Substitutions in a minibinder against a glycosyl transferase domain

The target was a glycosyl transferase family 1 domain-containing protein from Acidithiobacillus caldus.

Target sequence: MPQKNRAGVIEFFRTITALPRFRNFNLVFCGQKLSDNLAEQVRVCGLSRVVCDLGFVSDAELSYLYFNAEFLIFPSLMEGFGWPIIEAQSLGCLVVTSDIKPMNEVSGRGAILINPYNMSASAHTVADQYTRRDEIIELGYANSRKYMPEQMIDAVIEVYEEITFGQQKTTND

Starting binder sequence: KYILYPGGPTGTQKAFNEVVSLIASFFSGKISVDEFEEKLEELEKKQESDFAPRLVQAAIAYARKLKQ

Backbone model:
């Protein structure tokens, strides 16, 4: 899906691993397997030994991946909410995500914001801000508390109650 | 050392969509409060991540409150 910007992730990775500080990193994809075109891009760029495409993983495996990752790269062009941002922040994973809505709102101050339309420049943005890694991770923990699953479900239920029963809202938000 | 790209849909996104679908079915009258609770309990058994079970559990708590 172009809105997920997987081609941009490959370009980001190529650029950032050319910097001495980041040269020994692997790139891990999970979820829908890379298309043949993207897999060929990985091969042509000489990245086959360092790019791992795991396919769909269990939720427990994904939590393990967040917990042990150097950072999350989530440069989507379009998202409904961006659950991976909150999931990663709650597990102490540094988040790098798009400086466009909703990602730049959902992430709060707990992410390095990048331009998803220029992933080479974005790699340099991450490198420049990397000394703030621990600070940003702490801000991400704090931000994730605003998006607790119970609150999200309670909000959905409130909408359906209002539609069904015409309930007046008297609570402060 | 690795950089992670978490392709979707995540287990959390799938669980959220299923919970919302069950909520909609309940409020539209397609399923009873007993069926609503039962289907949520089955959904909970499939969840492995921290967020996904909590989404389902919040809806279960609501269903149980309606039955009291």
């Amino acid at each position: 899906m172009p809105q997920k910007n997987r081609a941009g992730v490959i370009e980001f990775f190529r650029t950032i691993t050319a910097l001495p500080r980041f040269r020994n990193f692997n790139l891990v994809f999970c979820g829908q397997k890379l298309s043949d075109n993207l897999a060929e891009q990985v091969r042509v760029c000489g990245l086959s030994r360092v790019v791992c495409d795991l396919g769909f993983v269990s939720d427990a495996e994904l939590s393990y991946l967040y917990f042990n990752a150097e950072f999350l790269i989530f440069p989507s062009l379009m998202e409904g909410f961006g659950w991976p941002i909150i999931e990663a922040q709650s597990l102490g994973c540094l988040v790098v995500t798009s400086d466009i809505k909703p990602m730049n709102e959902v992430s709060g101050r707990g992410a390095i914001l990048i331009n998803p339309y220029n992933m080479s420049a974005s790699a340099h943005t991450v490198a420049d801000q990397y000394t703030r890694r621990d600070e940003i991770i702490e801000l991400g923990y704090a931000n994730s508390r605003k998006y607790m699953p119970e609150q999200m479900i309670d909000a959905v239920i409130e909408v359906y109650e209002e539609i069904t029963f015409g309930q007046q809202k008297t609570t402060n938000d | 050392k690795y950089i992670l790209y978490p392709g979707g849909p995540t287990g959390t996104q799938k669980a959220f969509n299923e919970v919302v679908s069950l909520i909609a079915s309940f409020f539209s009258g397609k399923i009873s409060v007993d069926e609503f609770e039962e289907k949520l309990e089955e959904l909970e058994k499939k969840q492995e991540s921290d967020f996904a079970p909590r989404l389902v559990q919040a809806a279960i708590a609501y269903a149980r409150k309606l039955k009291q």

All the structures and binding effects described here were computed, not observed in experiments.

The first variant was A52->N/L55->N, in the binder's third helix. A52 grazed the target's D59, and L55 rested against its P149 and I153. This form of the binder was predicted to grip the target less tightly. N52 found no steady partner, while N55 kept leucine's neighbors. A polar amide probably suited that nonpolar patch poorly, though either substitution could have been responsible.

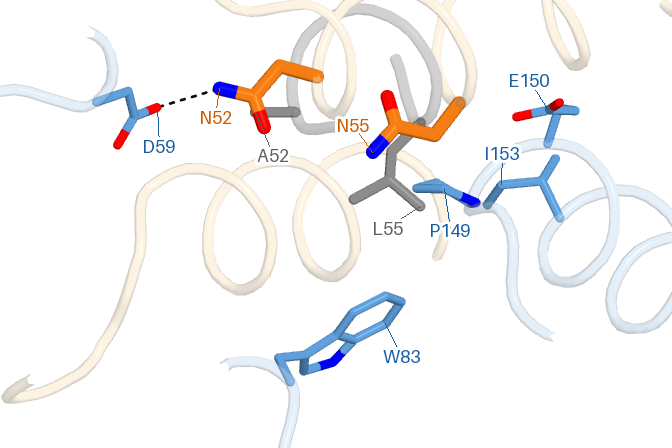
A52->N/L55->N near target D59, P149 and I153, with old side chains gray, new ones orange and target residues blue. Throughout, dashed lines are the polar contacts of just the one model drawn; the discussion ignores those that don't recur across predictions.

Next came L4->I, in the binder's first strand, where leucine touched the target's V28, L65, Y66 and L72. The complex was expected to form about as readily. Isoleucine met L65, A69 and L72 and preserved the backbone hydrogen bonds to target F71 and I73, so a similar hydrophobic residue seemed tolerable. The starting design remained the parent sequence.

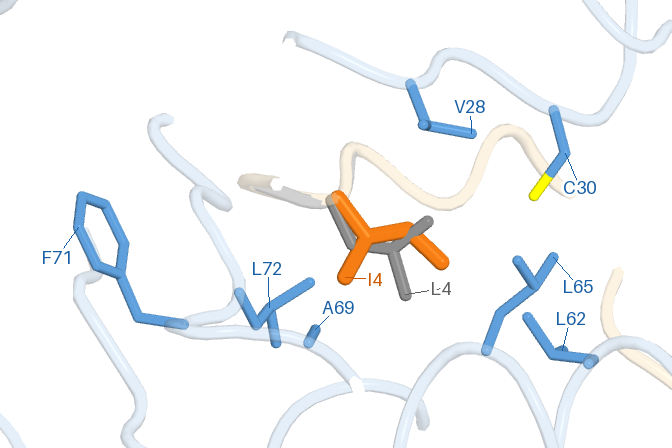
L4->I among target V28, L65, A69 and L72.

In P6->V/L55->M, the strand proline had touched target Y66, L72, F74 and P84, and the helix leucine P149 and I153. When the pair was introduced, predicted binding improved. V6 gave up F74 but reached C30 and L62, while M55 added W83. Valine favors strands and methionine is flexible and nonpolar, so either might have helped. Both entered the parent sequence.

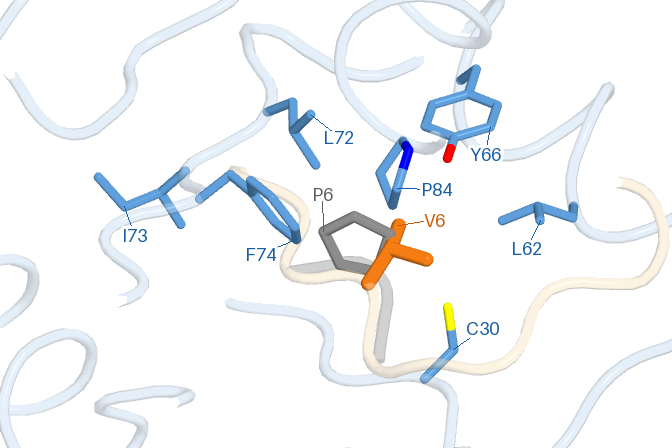
P6->V beside target C30, L62, Y66, L72 and P84.

Then came L4->Y/Q13->R. L4 now lay against target V28, L65, Y66 and A69, and Q13, in the first helix, against W83. The modelled grip loosened. Y4 traded Y66 and A69 for C30, while R13 left W83 and sat near the target's positively charged K4. A poorly fitting ring, charge repulsion or both could have been the cause.

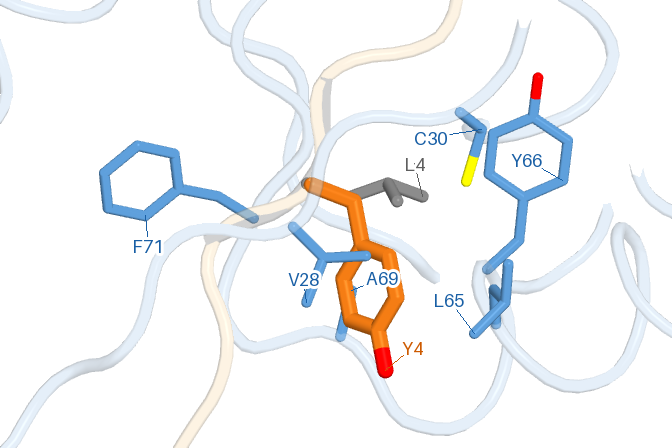
L4->Y with target V28, C30, L65 and Y66.

I3->Q/L4->W replaced that same leucine along with an isoleucine nestled among target F13, F25, L27, F71 and I73. The complex was predicted to form less readily. Q3 made only glancing contacts, W4 touched just A69 and L72, and both positions lost their backbone hydrogen bonds to the target. The polar and bulky replacements together apparently disrupted the strand pairing.

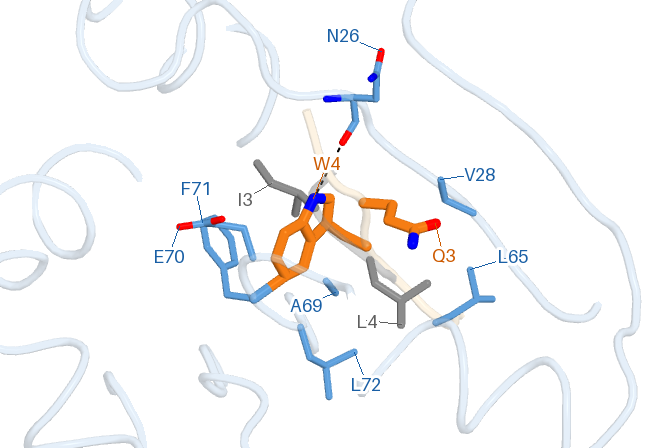
I3->Q/L4->W near target N26, V28, A69, F71 and L72.

G7->A altered a strand residue whose backbone hydrogen-bonded to target C30. With this substitution in the parent sequence, computed binding held steady. Alanine kept that bond, and its methyl group seemed to be accommodated without adding anything useful. Glycine stayed.

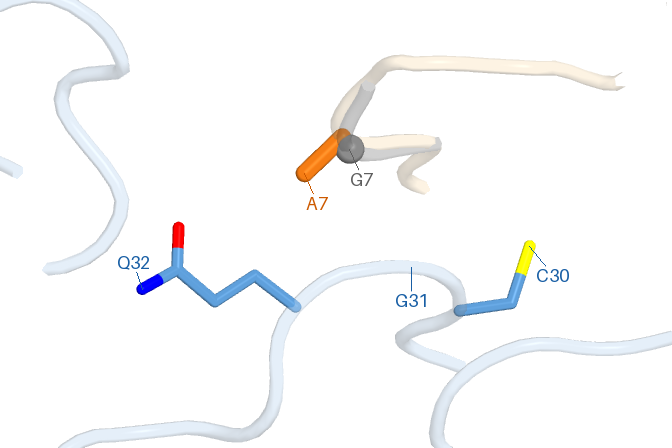
G7->A alongside target C30, G31 and Q32.

Y5->E replaced a strand tyrosine that touched target R6, V9, F29, I73 and P75. This form was predicted to hold the target more tightly. Glutamate retained all but P75, kept the backbone pairing and formed a salt bridge with R6, while binder G7 gained a backbone hydrogen bond to target Q32. The complementary charge was the likely benefit, and E5 was carried forward.

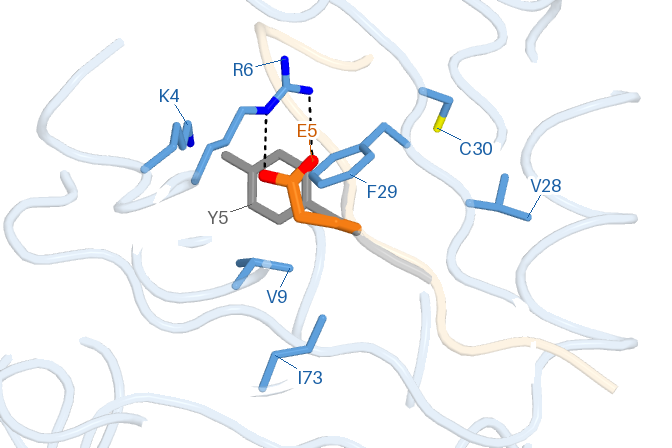
Y5->E with target R6, V9, F29 and I73.

Q13->E put an acid on the first helix, where glutamine leaned on target W83. The modelled complex formed about as readily as before. Glutamate, similar in shape, leaned on the same ring and found no salt bridge, which may explain the lack of effect. Q13 was retained.

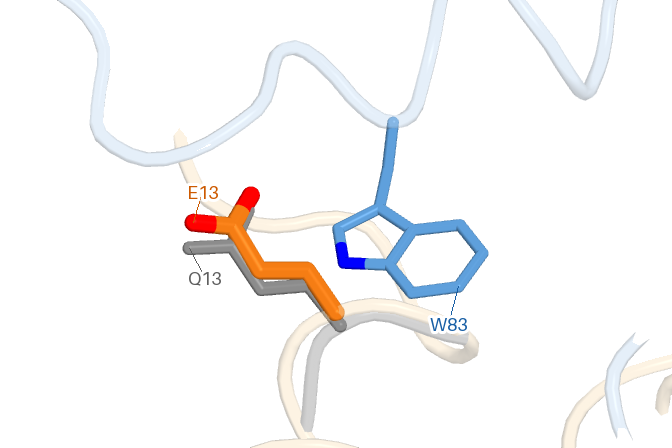
Q13->E next to target W83.

A59->S changed a third-helix alanine that only brushed target I153. When it was introduced, predicted binding declined sharply. Serine brushed the same residue, and binder I23 lost touch with target I157, too little to explain so large a drop. A hydroxyl may have unsettled the binder's own helix packing, but that was conjecture.

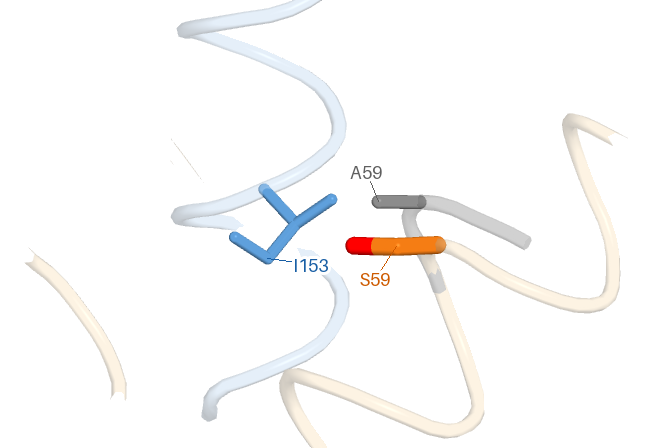
A59->S near target I153.

F16->Y added a hydroxyl to a first-helix ring lying against target W83, I153 and V156. The expected grip was about the same. Tyrosine kept those neighbors and gained no hydrogen bond to the target, suggesting that the ring did the work. The parent sequence kept phenylalanine.

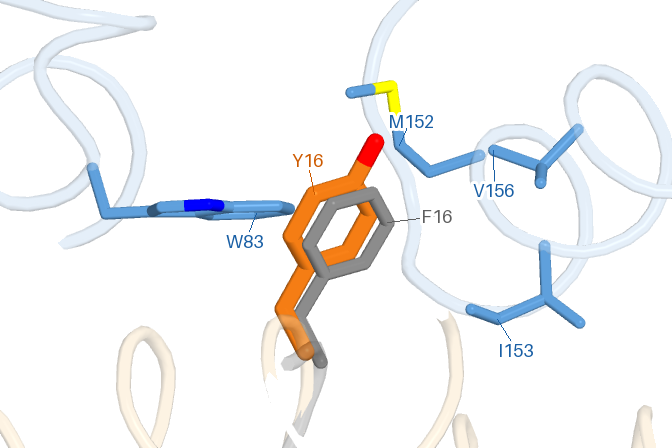
F16->Y against target W83, I153 and V156.

F51->Y made the same chemical change in the third helix, where phenylalanine touched target W83, I86, S90, M148 and P149. The complex was predicted to form more readily. Tyrosine left I86 and S90 but hydrogen-bonded to the backbone of Y147. Here the hydroxyl apparently had a partner, which seemed to outweigh binder M55 slipping off target W83. Y51 joined the parent sequence.

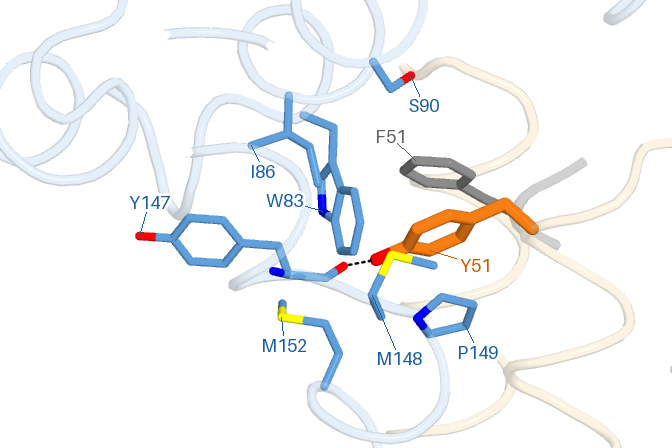
F51->Y with target W83, Y147, M148 and P149.

L4->E placed a charge where leucine met target V28, L65, Y66 and A69. Computed binding declined. Glutamate preserved the backbone pairing but touched only Y66 and L72, and binder V6 lost target C30, L62 and L72. An unpaired carboxylate was probably costly in such hydrophobic surroundings.

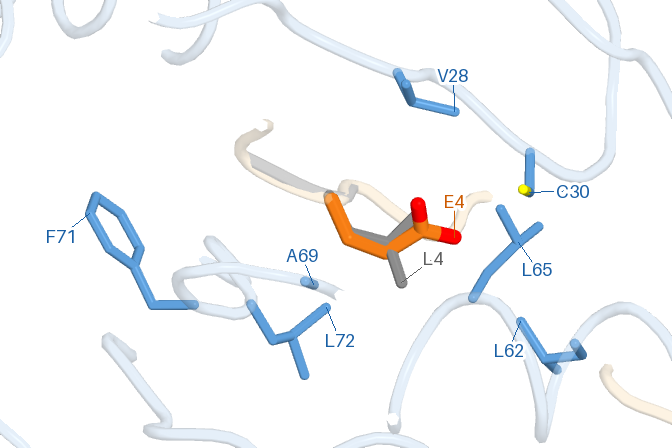
L4->E among target V28, L65, A69 and L72.

P53->L replaced a third-helix proline that had no lasting contact with the target. This form was predicted to grip more tightly. Leucine made no lasting contact either, so the interface offered no explanation. Removing proline may have steadied the helix carrying binder Y51, R54 and M55. The substitution was kept.

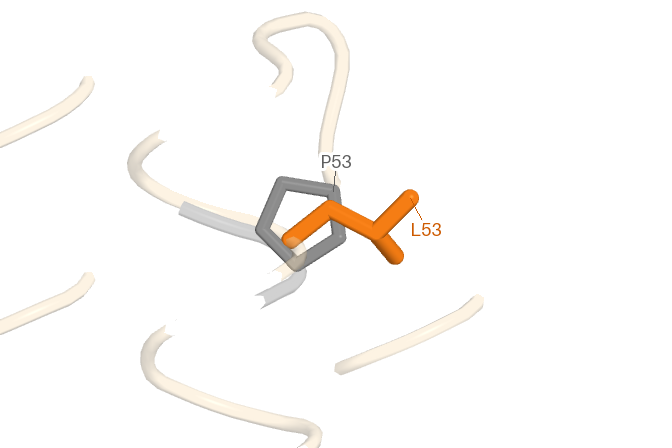
P53->L, with no target residue close enough to be drawn.

In I23->G/A59->L, the first-helix isoleucine had touched target V156 and Y160, while the alanine skimmed I153. The complex was expected to form less readily. L59 reached I153 and I157, but G23 scarcely met Y160, and binder F16 and V19 both lost target I153. Glycine may have removed useful packing and weakened the helix, or leucine may have crowded its neighbors; the pair could not distinguish these.

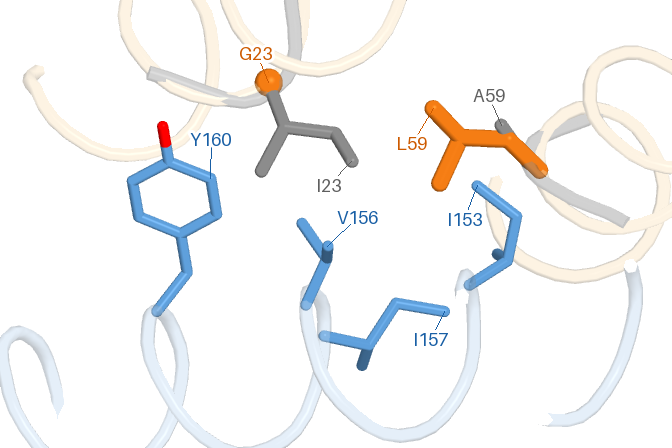
I23->G/A59->L facing target I153, V156, I157 and Y160.

L4->W/T12->K replaced the leucine beside target V28, L65, Y66 and A69, and a first-helix threonine touching W83. Predicted binding fell steeply. W4 kept leucine's partners and added C30, L62 and L72, and K12 reached E87 as well as W83, but binder V6 lost target Y66 and L72. Tryptophan may have crowded the adjacent valine despite its own broader contact, although lysine's share of the loss was unknown.

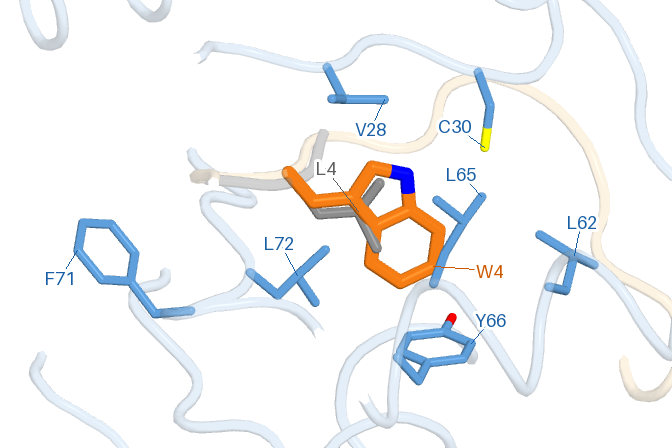
L4->W amid target V28, C30, L62, L65, Y66 and L72.

The best design therefore carried Y5->E/P6->V/F51->Y/P53->L/L55->M. It was predicted to bind far better than the start, with a confidently modelled interface.

Final binder sequence: KYILEVGGPTGTQKAFNEVVSLIASFFSGKISVDEFEEKLEELEKKQESDYALRMVQAAIAYARKLKQ

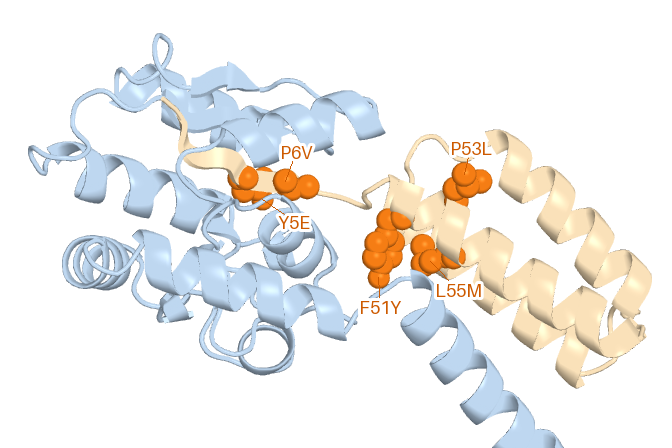
The final complex, with the target pale blue, the binder pale orange and side chains that differ from the start as orange spheres.

Taken together, the predictions favored a binder strand paired through its backbone with the target's N26 to Q32 and E70 to I73. That strand carried Y2 and a hydrophobic I3, and did best with leucine or isoleucine at position 4, an acid at 5 facing target R6, and valine at 6, tested only alongside M55.

On the helices, the predictions favored nonpolar coverage of target W83, P149, I153, V156 and Y160, supplied by an aromatic ring at binder position 16 and by I23, F27 and M55. Tyrosine at 51 reached the target's Y147 backbone, and leucine outdid proline at 53. Binder R54 and Y62, never varied, provided polar links to target E150 and E161.

The clearest things to avoid, by these predictions, were an acid at binder position 4 and serine at 59. Large rings at 4, glutamine at 3, positive charges at 12 or 13, glycine at 23, asparagine at 52 or 55 and leucine at 59 were also suspect, though each appeared only in a paired substitution.